User: The target is a bacterial tRNA/rRNA methyltransferase SpoU type domain-containing protein.

Target sequence: MLKLNARQLRTTEPDREVVKGIKKNPIYIILDNVLDTYNVGAIFRLCDAAAARKIYLCGATETPPNPKIKKASVSTWKWVDWEYAETAVSAIARLKAQNSQLKTDSPQAEKFKIVAVEQGKGSIDIKNFKPTYPLALVVGNETYGVSQEVLKIVDEIVELPMFGVNKSLNCMVACGIVLYKILELKN

Starting minibinder: QRLEDDVEVEQYERDDDDDDDGGIVYLLKFPRLGVAARVHGKASEEELRRIVELVRELVAKDKRIRLVNVRLRKRKVHLILEGGEMREMPLQ

A model of the two together, with the target as the first chain:
Amino acid sequence: MLKLNARQLRTTEPDREVVKGIKKNPIYIILDNVLDTYNVGAIFRLCDAAAARKIYLCGATETPPNPKIKKASVSTWKWVDWEYAETAVSAIARLKAQNSQLKTDSPQAEKFKIVAVEQGKGSIDIKNFKPTYPLALVVGNETYGVSQEVLKIVDEIVELPMFGVNKSLNCMVACGIVLYKILELKN
Amino acid sequence: QRLEDDVEVEQYERDDDDDDDGGIVYLLKFPRLGVAARVHGKASEEELRRIVELVRELVAKDKRIRLVNVRLRKRKVHLILEGGEMREMPLQ
């Protein structure tokens, strides 16, 4: 079993063979202008815990080597795969292009599903969400949510029902809830 | 807002502890190149235009660049490449 603290203390860099040995889930995370470095770092930790394949840091989203991301991620940014995209739309386009090439090489490859975590018109309650794989999960800006350009091109919008006074949930918390629901359903 | 015909500019502030350049951040978007620059620290329009030219020169030399992260007070530039590879260079 891979232990973060024990194995990190034995190396100065992430052990590539340990990282290769992790069976990754066919799940990608797209951060659409997530500004708070604690949220970004926490999502790195979440993606490590969930064995997600890659994080796209888009637009104004903070990136390594920001020291607050290093702290908040507990250094998981070093072995969680990530890249930057100018926009979340361009990140989605890259994923669809990569999946299209995989279909050419292996026609049985499943269709890439793009899912936004957001409230609003056209969303479905998470209890009715039926994930298919591979899947990209989009989480949005702390104030403005997922950008309108992204909402126009996603396949589904999943919302967490809010039963209290507050209408919104922290994007990292929402990401974690949706991600682990998806993993539960994958079994 | 546009700094030039092909460069969009957004300005925002960060209110977290990461304030090595005073909390002001500019995001410069280059839609035709598919790259961005993030500038940490207060900058004049003229300084931002010099950074635009720097980005164009760097991208011309290496098409894998996705983000040019500039820290004005530290005089450092971090290049974020395709796949998350990172490089560091001095500013100027």

All structures here are modeled, so every effect on binding is a prediction, not a measurement.

In round 1, do the binder swaps E13Y and M86I tighten or loosen binding?

Expert: They tighten it, by prediction, and this becomes the template for further swaps. I86 rests against target P64, P65, W77 and W82, as methionine does. Its stiffer, branched side chain may suit those rings, but Y13 could also contribute, although neither it nor E13 makes steady contact.

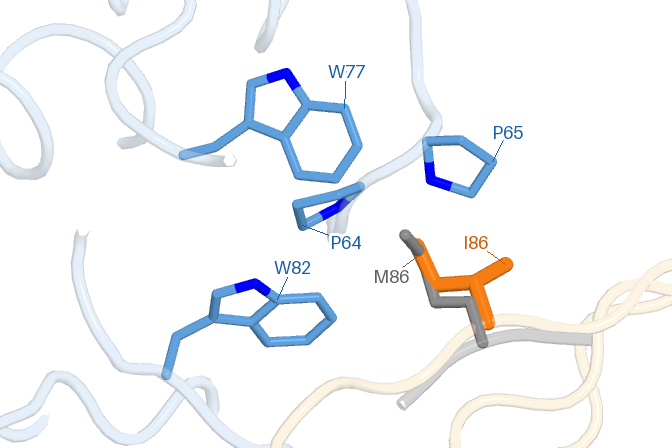
M86I is shown by target P64, P65, W77 and W82, with the old side chain gray, the new orange and the target blue. The close-ups each come from a single predicted structure, whose polar contacts are dashed; some don't hold up in repeat predictions, and the text doesn't count them.

User: What's the binding verdict on R14Q, K29V, H40Y and H78T?

Expert: Favorable: stronger predicted binding, and a new template. Q14 keeps the hydrogen bond to target L35's backbone but gives up arginine's salt bridge to target E62. Y40 hydrogen-bonds to that glutamate, which histidine only grazes. V29 still meets target E86, while T78 eases off target P65. Binder R38 trades its own salt bridge for a bond to target A60's backbone. This rearranged polar network may explain the gain.

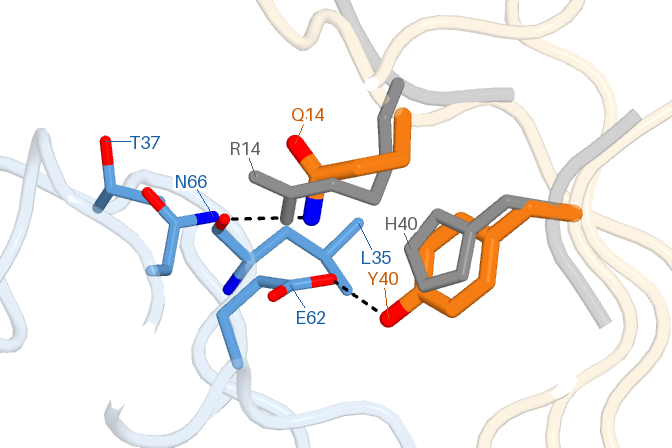
R14Q and H40Y appear with target L35, T37, E62 and N66.

User: Tell me whether the Y12F, Q14M, V35L and T78S variant gains or loses affinity.

Expert: It loses much of its predicted affinity. F12 still lies against target L35 and A60, and position 35 stays marginal, but methionine loses glutamine's bond to the target backbone, and S78 leaves target P65. These losses may outweigh new contacts elsewhere.

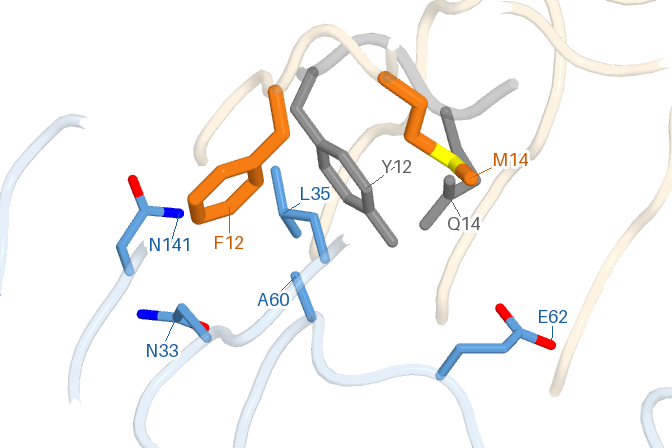
Y12F and Q14M appear with target N33, L35, A60 and E62.

User: Are D19L, Y40H, R66K and L67F a help, a hindrance or neither?

Expert: A major predicted hindrance, with no reliable placement on the target. In the template, Y40 bonds to target E62, R66 and L67 lean on target Y84, and D19 has no steady partner. Losing that bond or crowding the target's ring could be responsible.

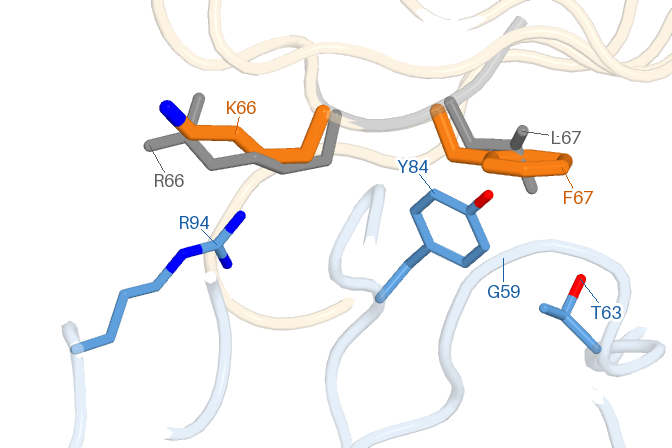
L67F and R66K are overlaid on the earlier pose near target G59, T63, Y84 and R94.

User: With G34S, R38E, N69D and I86A, is binding tightened or loosened?

Expert: Greatly loosened, the modeling suggests, and the pose is uncertain. Glutamate cannot donate R38's hydrogen bonds to the backbone of target A60 and T61, and both new acids may repel target E62. Alanine also offers the target's prolines less surface than I86. G34 is peripheral.

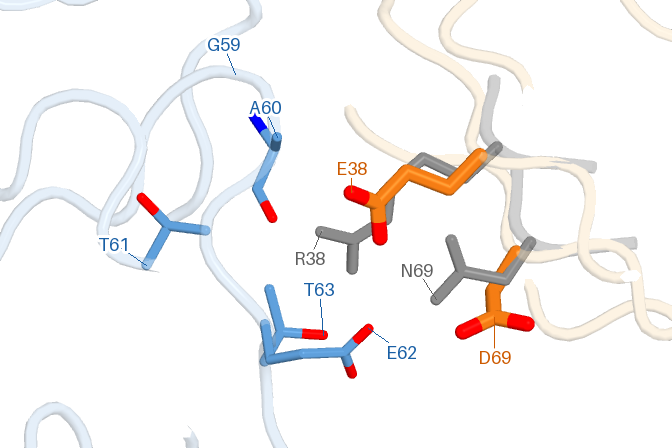
R38E and N69D are overlaid on the earlier pose near target G59 through T63.

User: What's the verdict on E53D and N69Q?

Expert: Unfavorable: weaker computed binding. Q69 hydrogen-bonds to target T63, which asparagine hardly reaches, while binder Y12 loses contact with target L35. Position 53 stays off the interface. The contacts don't clearly explain the decline.

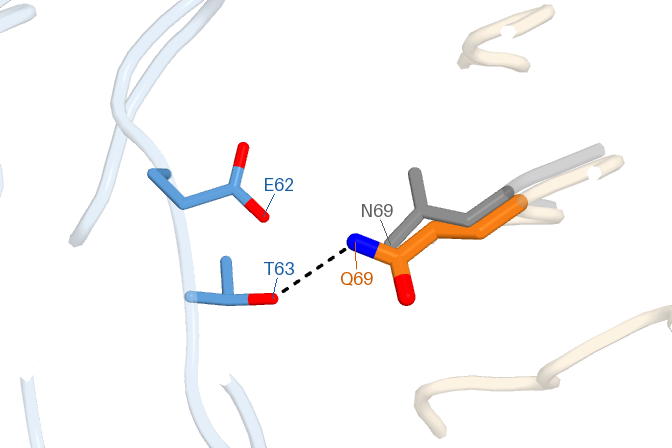
N69Q appears with target E62 and T63.

User: Does the D18P, I24T and E53D variant gain or lose affinity?

Expert: Neither; predicted affinity is about unchanged, and the template stays. P18 skims target E62, N66 and P67, where D18 has no steady contact. Positions 24 and 53 engage nothing before or after.

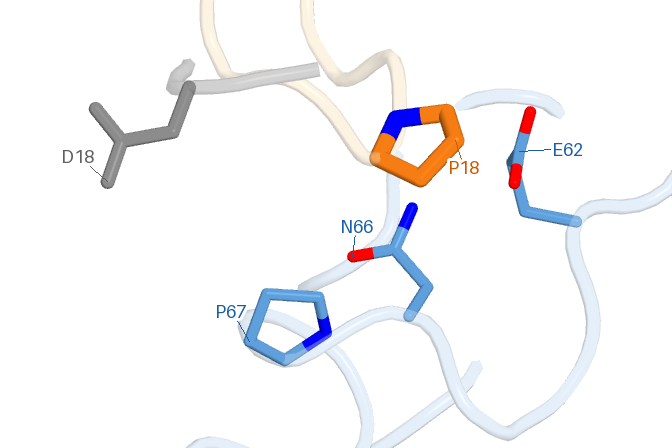
D18P appears by target E62, N66 and P67, with the old binder overlaid on the new pose.

User: Your verdict on E10P, R32A and V55A: help, hindrance or neither?

Expert: A large hindrance, by prediction, though none of these positions steadily touches the target in either design. The cause may be internal: proline can disrupt the strand at 10, and alanine may weaken packing around the helix at 55.

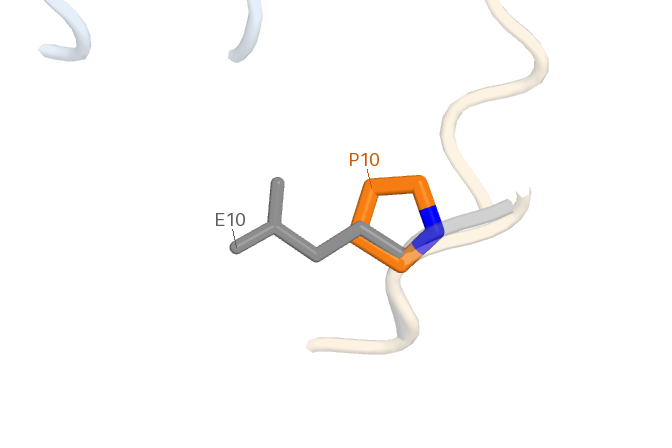
E10P is shown with no target residue close enough to draw.

User: Do Y13V, V35Y and Y40E tighten or loosen binding?

Expert: They loosen it sharply in the model, and the binder sits differently. Light contacts from 13 to target L35 and from 35 to target E86 vanish, as does Y40's bond to target E62. Repulsion between E40 and that glutamate is a plausible contributor.

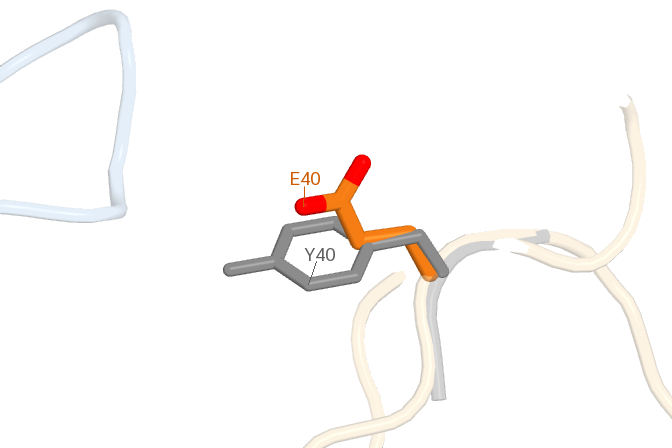
Y40E is shown with the old binder overlaid on the new pose and no target residue within drawing range.

User: What's the binding verdict on E10F, D18P and N69Q?

Expert: Favorable: binding is predicted to strengthen, making this the template. Q69 again bonds to target T63, P18 brushes the target loop, and F10, like E10, has no steady contact. Binder D20 gains a salt bridge to target K68, R38 bonds to target G59's backbone, and T78 settles against target P65. Neither N69Q nor D18P brings a gain in its earlier round, so F10, the combination or the absence of E53D may matter.

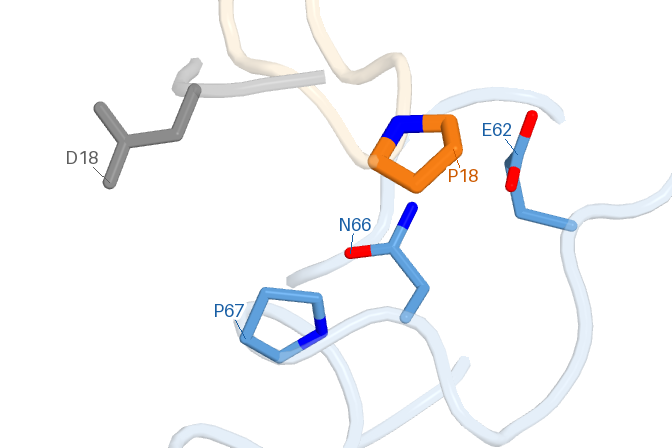
D18P appears near target E62, N66 and P67, with the old binder superimposed on the new pose.

User: Tell me whether D16E, D17V, Y40A and G83P gain or lose affinity.

Expert: They lose a great deal, as computed. Template D16 bonds to target T37 and N66 and forms a salt bridge with target K68. The longer E16 keeps the threonine but loses the other partners. A40 abandons target E62, and faint contacts at 17 and 83 disappear. Side-chain reach at 16 and 40 probably matters.

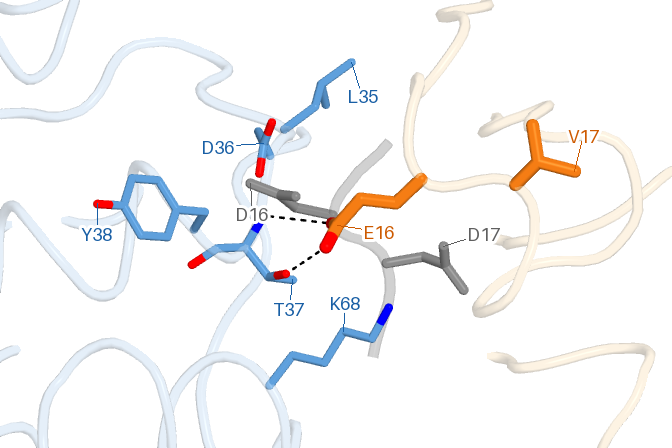
D16E and D17V appear by target D36, T37 and K68, with the old binder overlaid on the new pose.

User: Would you call Y12L, L27G, A36I and R38G a help or a hindrance?

Expert: A severe predicted hindrance, leaving no dependable pose. In the template, Y12, L27 and R38 together cover target G59, A60 and T61, and the glycines presumably strip much of that cover while loosening the sheet. Isoleucine may also crowd A36's place against target Y84 and E86.

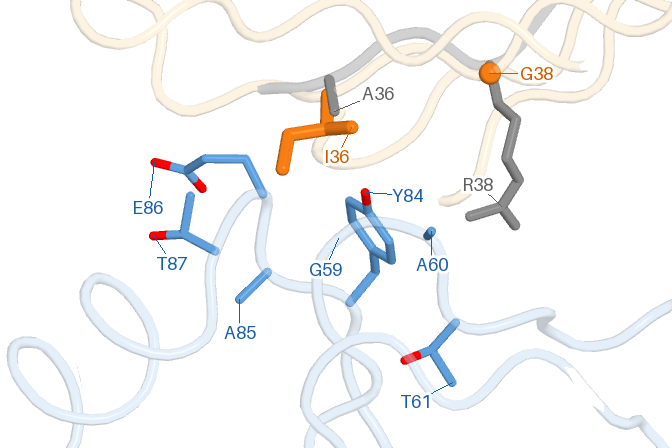
A36I and R38G are overlaid on the earlier pose near target G59, A60, T61, Y84 and E86.

User: With D16N, L27V and I86M, is binding tightened or loosened?

Expert: Much loosened, by prediction, with the new contacts unresolved. Asparagine lacks D16's charge for target K68, and valine may fall short of L27's reach to target G59 and A60. M86 fits the target's prolines in the starting design, so it seems a less likely sole cause.

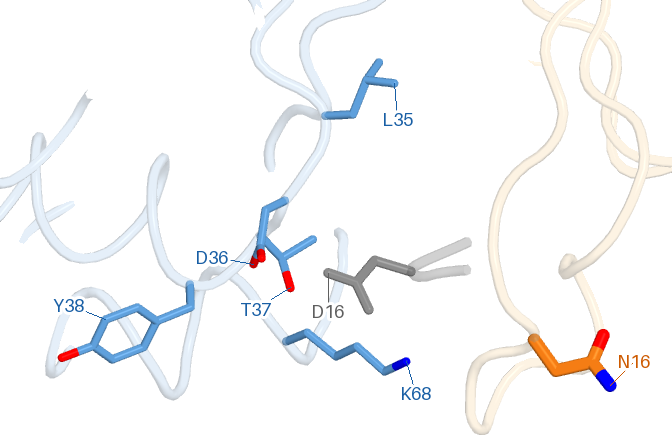
D16N is overlaid on the earlier pose near target D36, T37 and K68.

User: What's the verdict on Q14R, P18D, Y40K and E53S?

Expert: Unfavorable: weaker binding is expected. R14, K40 and R38 all form salt bridges with target E62, but Y40's ring contact there is gone. Binder Y12 leaves target L35, and D16 loses its bond to target T37's backbone. Position 18 stays marginal and 53 uninvolved. Added charge pairing apparently fails to repay those losses.

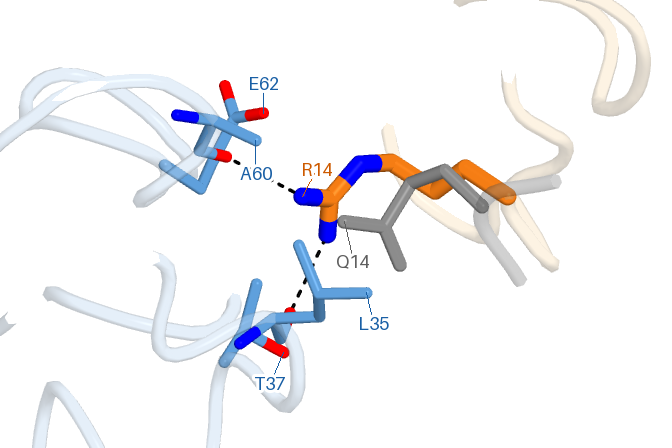
Q14R appears with target L35, T37, A60 and E62.

User: Does the Y12Q, D16E, L67W and I80K variant gain or lose affinity?

Expert: It loses heavily in the prediction, and no trustworthy pose emerges. Polar side chains replace Y12 against target L35 and A60, and I80 against target W82, probably weakening hydrophobic contact. Tryptophan may overfill L67's spot by target Y84, and E16 may again miss target K68.

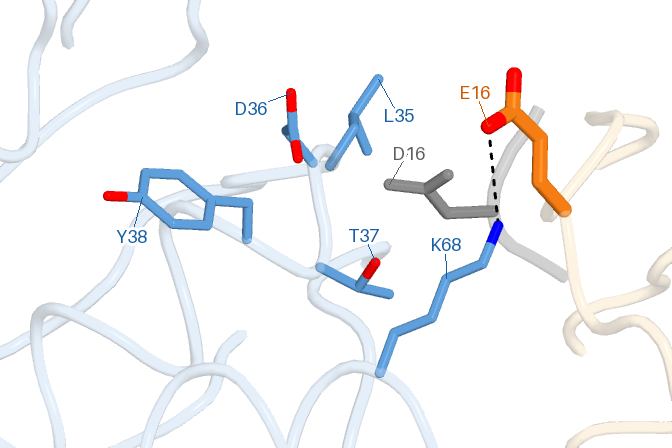
D16E appears with target D36, T37, Y38 and K68.

User: Are G34Y, L67V, Q69Y and G83Y a help, a hindrance or neither?

Expert: A large computed hindrance, with the binder's position unsettled. Tyrosines may not fit where G34 grazes target E86 and R94 and G83 grazes target W82 and E83. Q69's bond to target T63 and L67's contact with target Y84 are also at risk.

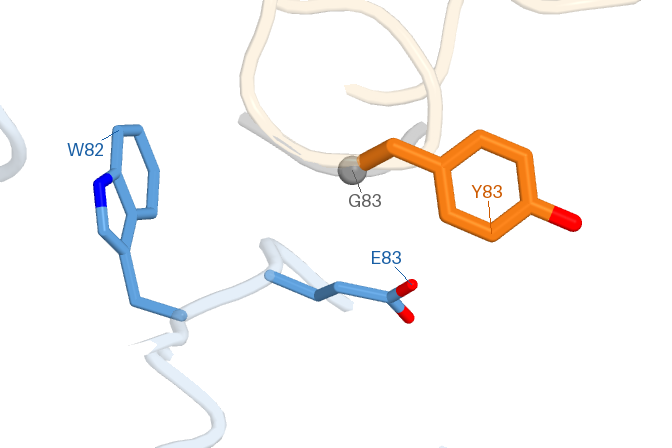
G83Y is overlaid on the earlier pose near target W82 and E83.

User: Do P18D, V35N, A36T and I86V tighten or loosen binding?

Expert: They loosen it greatly, by prediction, without a credible pose to explain why. Threonine may crowd A36's site on target Y84 and E86, and valine may cover target P64 and P65 less fully than I86. P18 and V35 touch only lightly but could support the binder's shape.

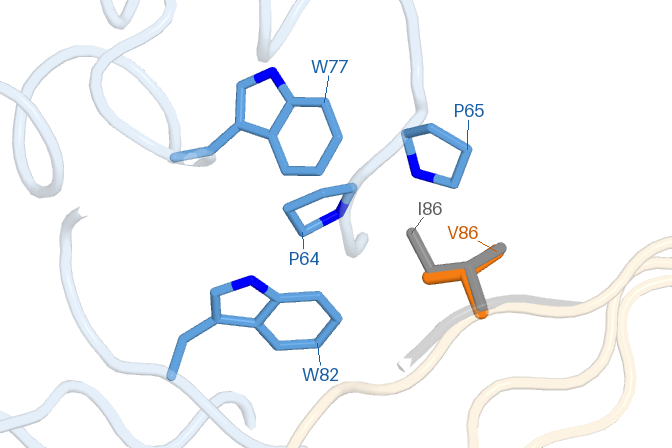
I86V appears with target P64, P65, W77 and W82.

User: Which design comes out best overall?

Expert: The round 10 template, predicted to bind far better than the start, with a confidently modeled interface. It carries E10F, E13Y, R14Q, D18P, K29V, H40Y, N69Q, H78T and M86I.

Final sequence: QRLEDDVEVFQYYQDDDPDDDGGIVYLLVFPRLGVAARVYGKASEEELRRIVELVRELVAKDKRIRLVQVRLRKRKVTLILEGGEIREMPLQ

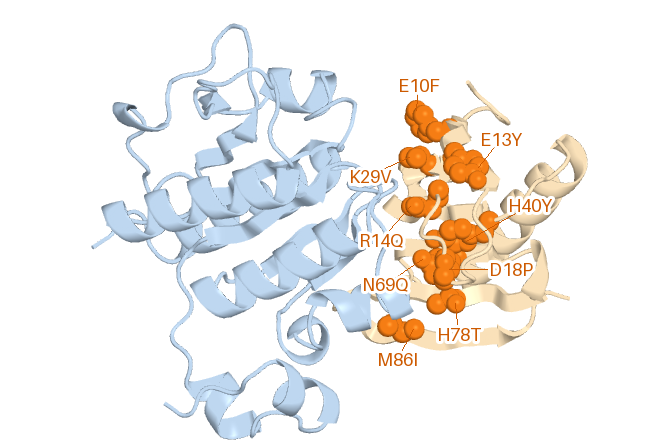
The final complex shows the target in pale blue and the binder in pale orange, with changed side chains as orange spheres.

User: What does this target want from a binder?

Expert: The predictions favor a sheet combining hydrophobic contact with well-placed hydrogen bonds, though the swaps come in groups, so each preference is an inference. On the nonpolar side, they favor aromatic Y12 and aliphatic L27 over target A60, small A36 and medium-sized L67 against target Y84, I80 on target W82, and I86 on target P64 and P65.

On the polar side, they favor donors for the target's backbone, with Q14 reaching target L35 and R38 reaching target G59 and T61. Y40 pairs with target E62, and the short acid D16 with target T37 and K68, supported by binder D20. Q69's bond to target T63 accompanies a gain in only one combination.

They disfavor acids at binder 38 and 40, proline in the first strand, extra bulk at 36 and 67, and smaller or polar replacements at the hydrophobic contacts. Extra salt bridges to target E62 are no guarantee of stronger predicted binding.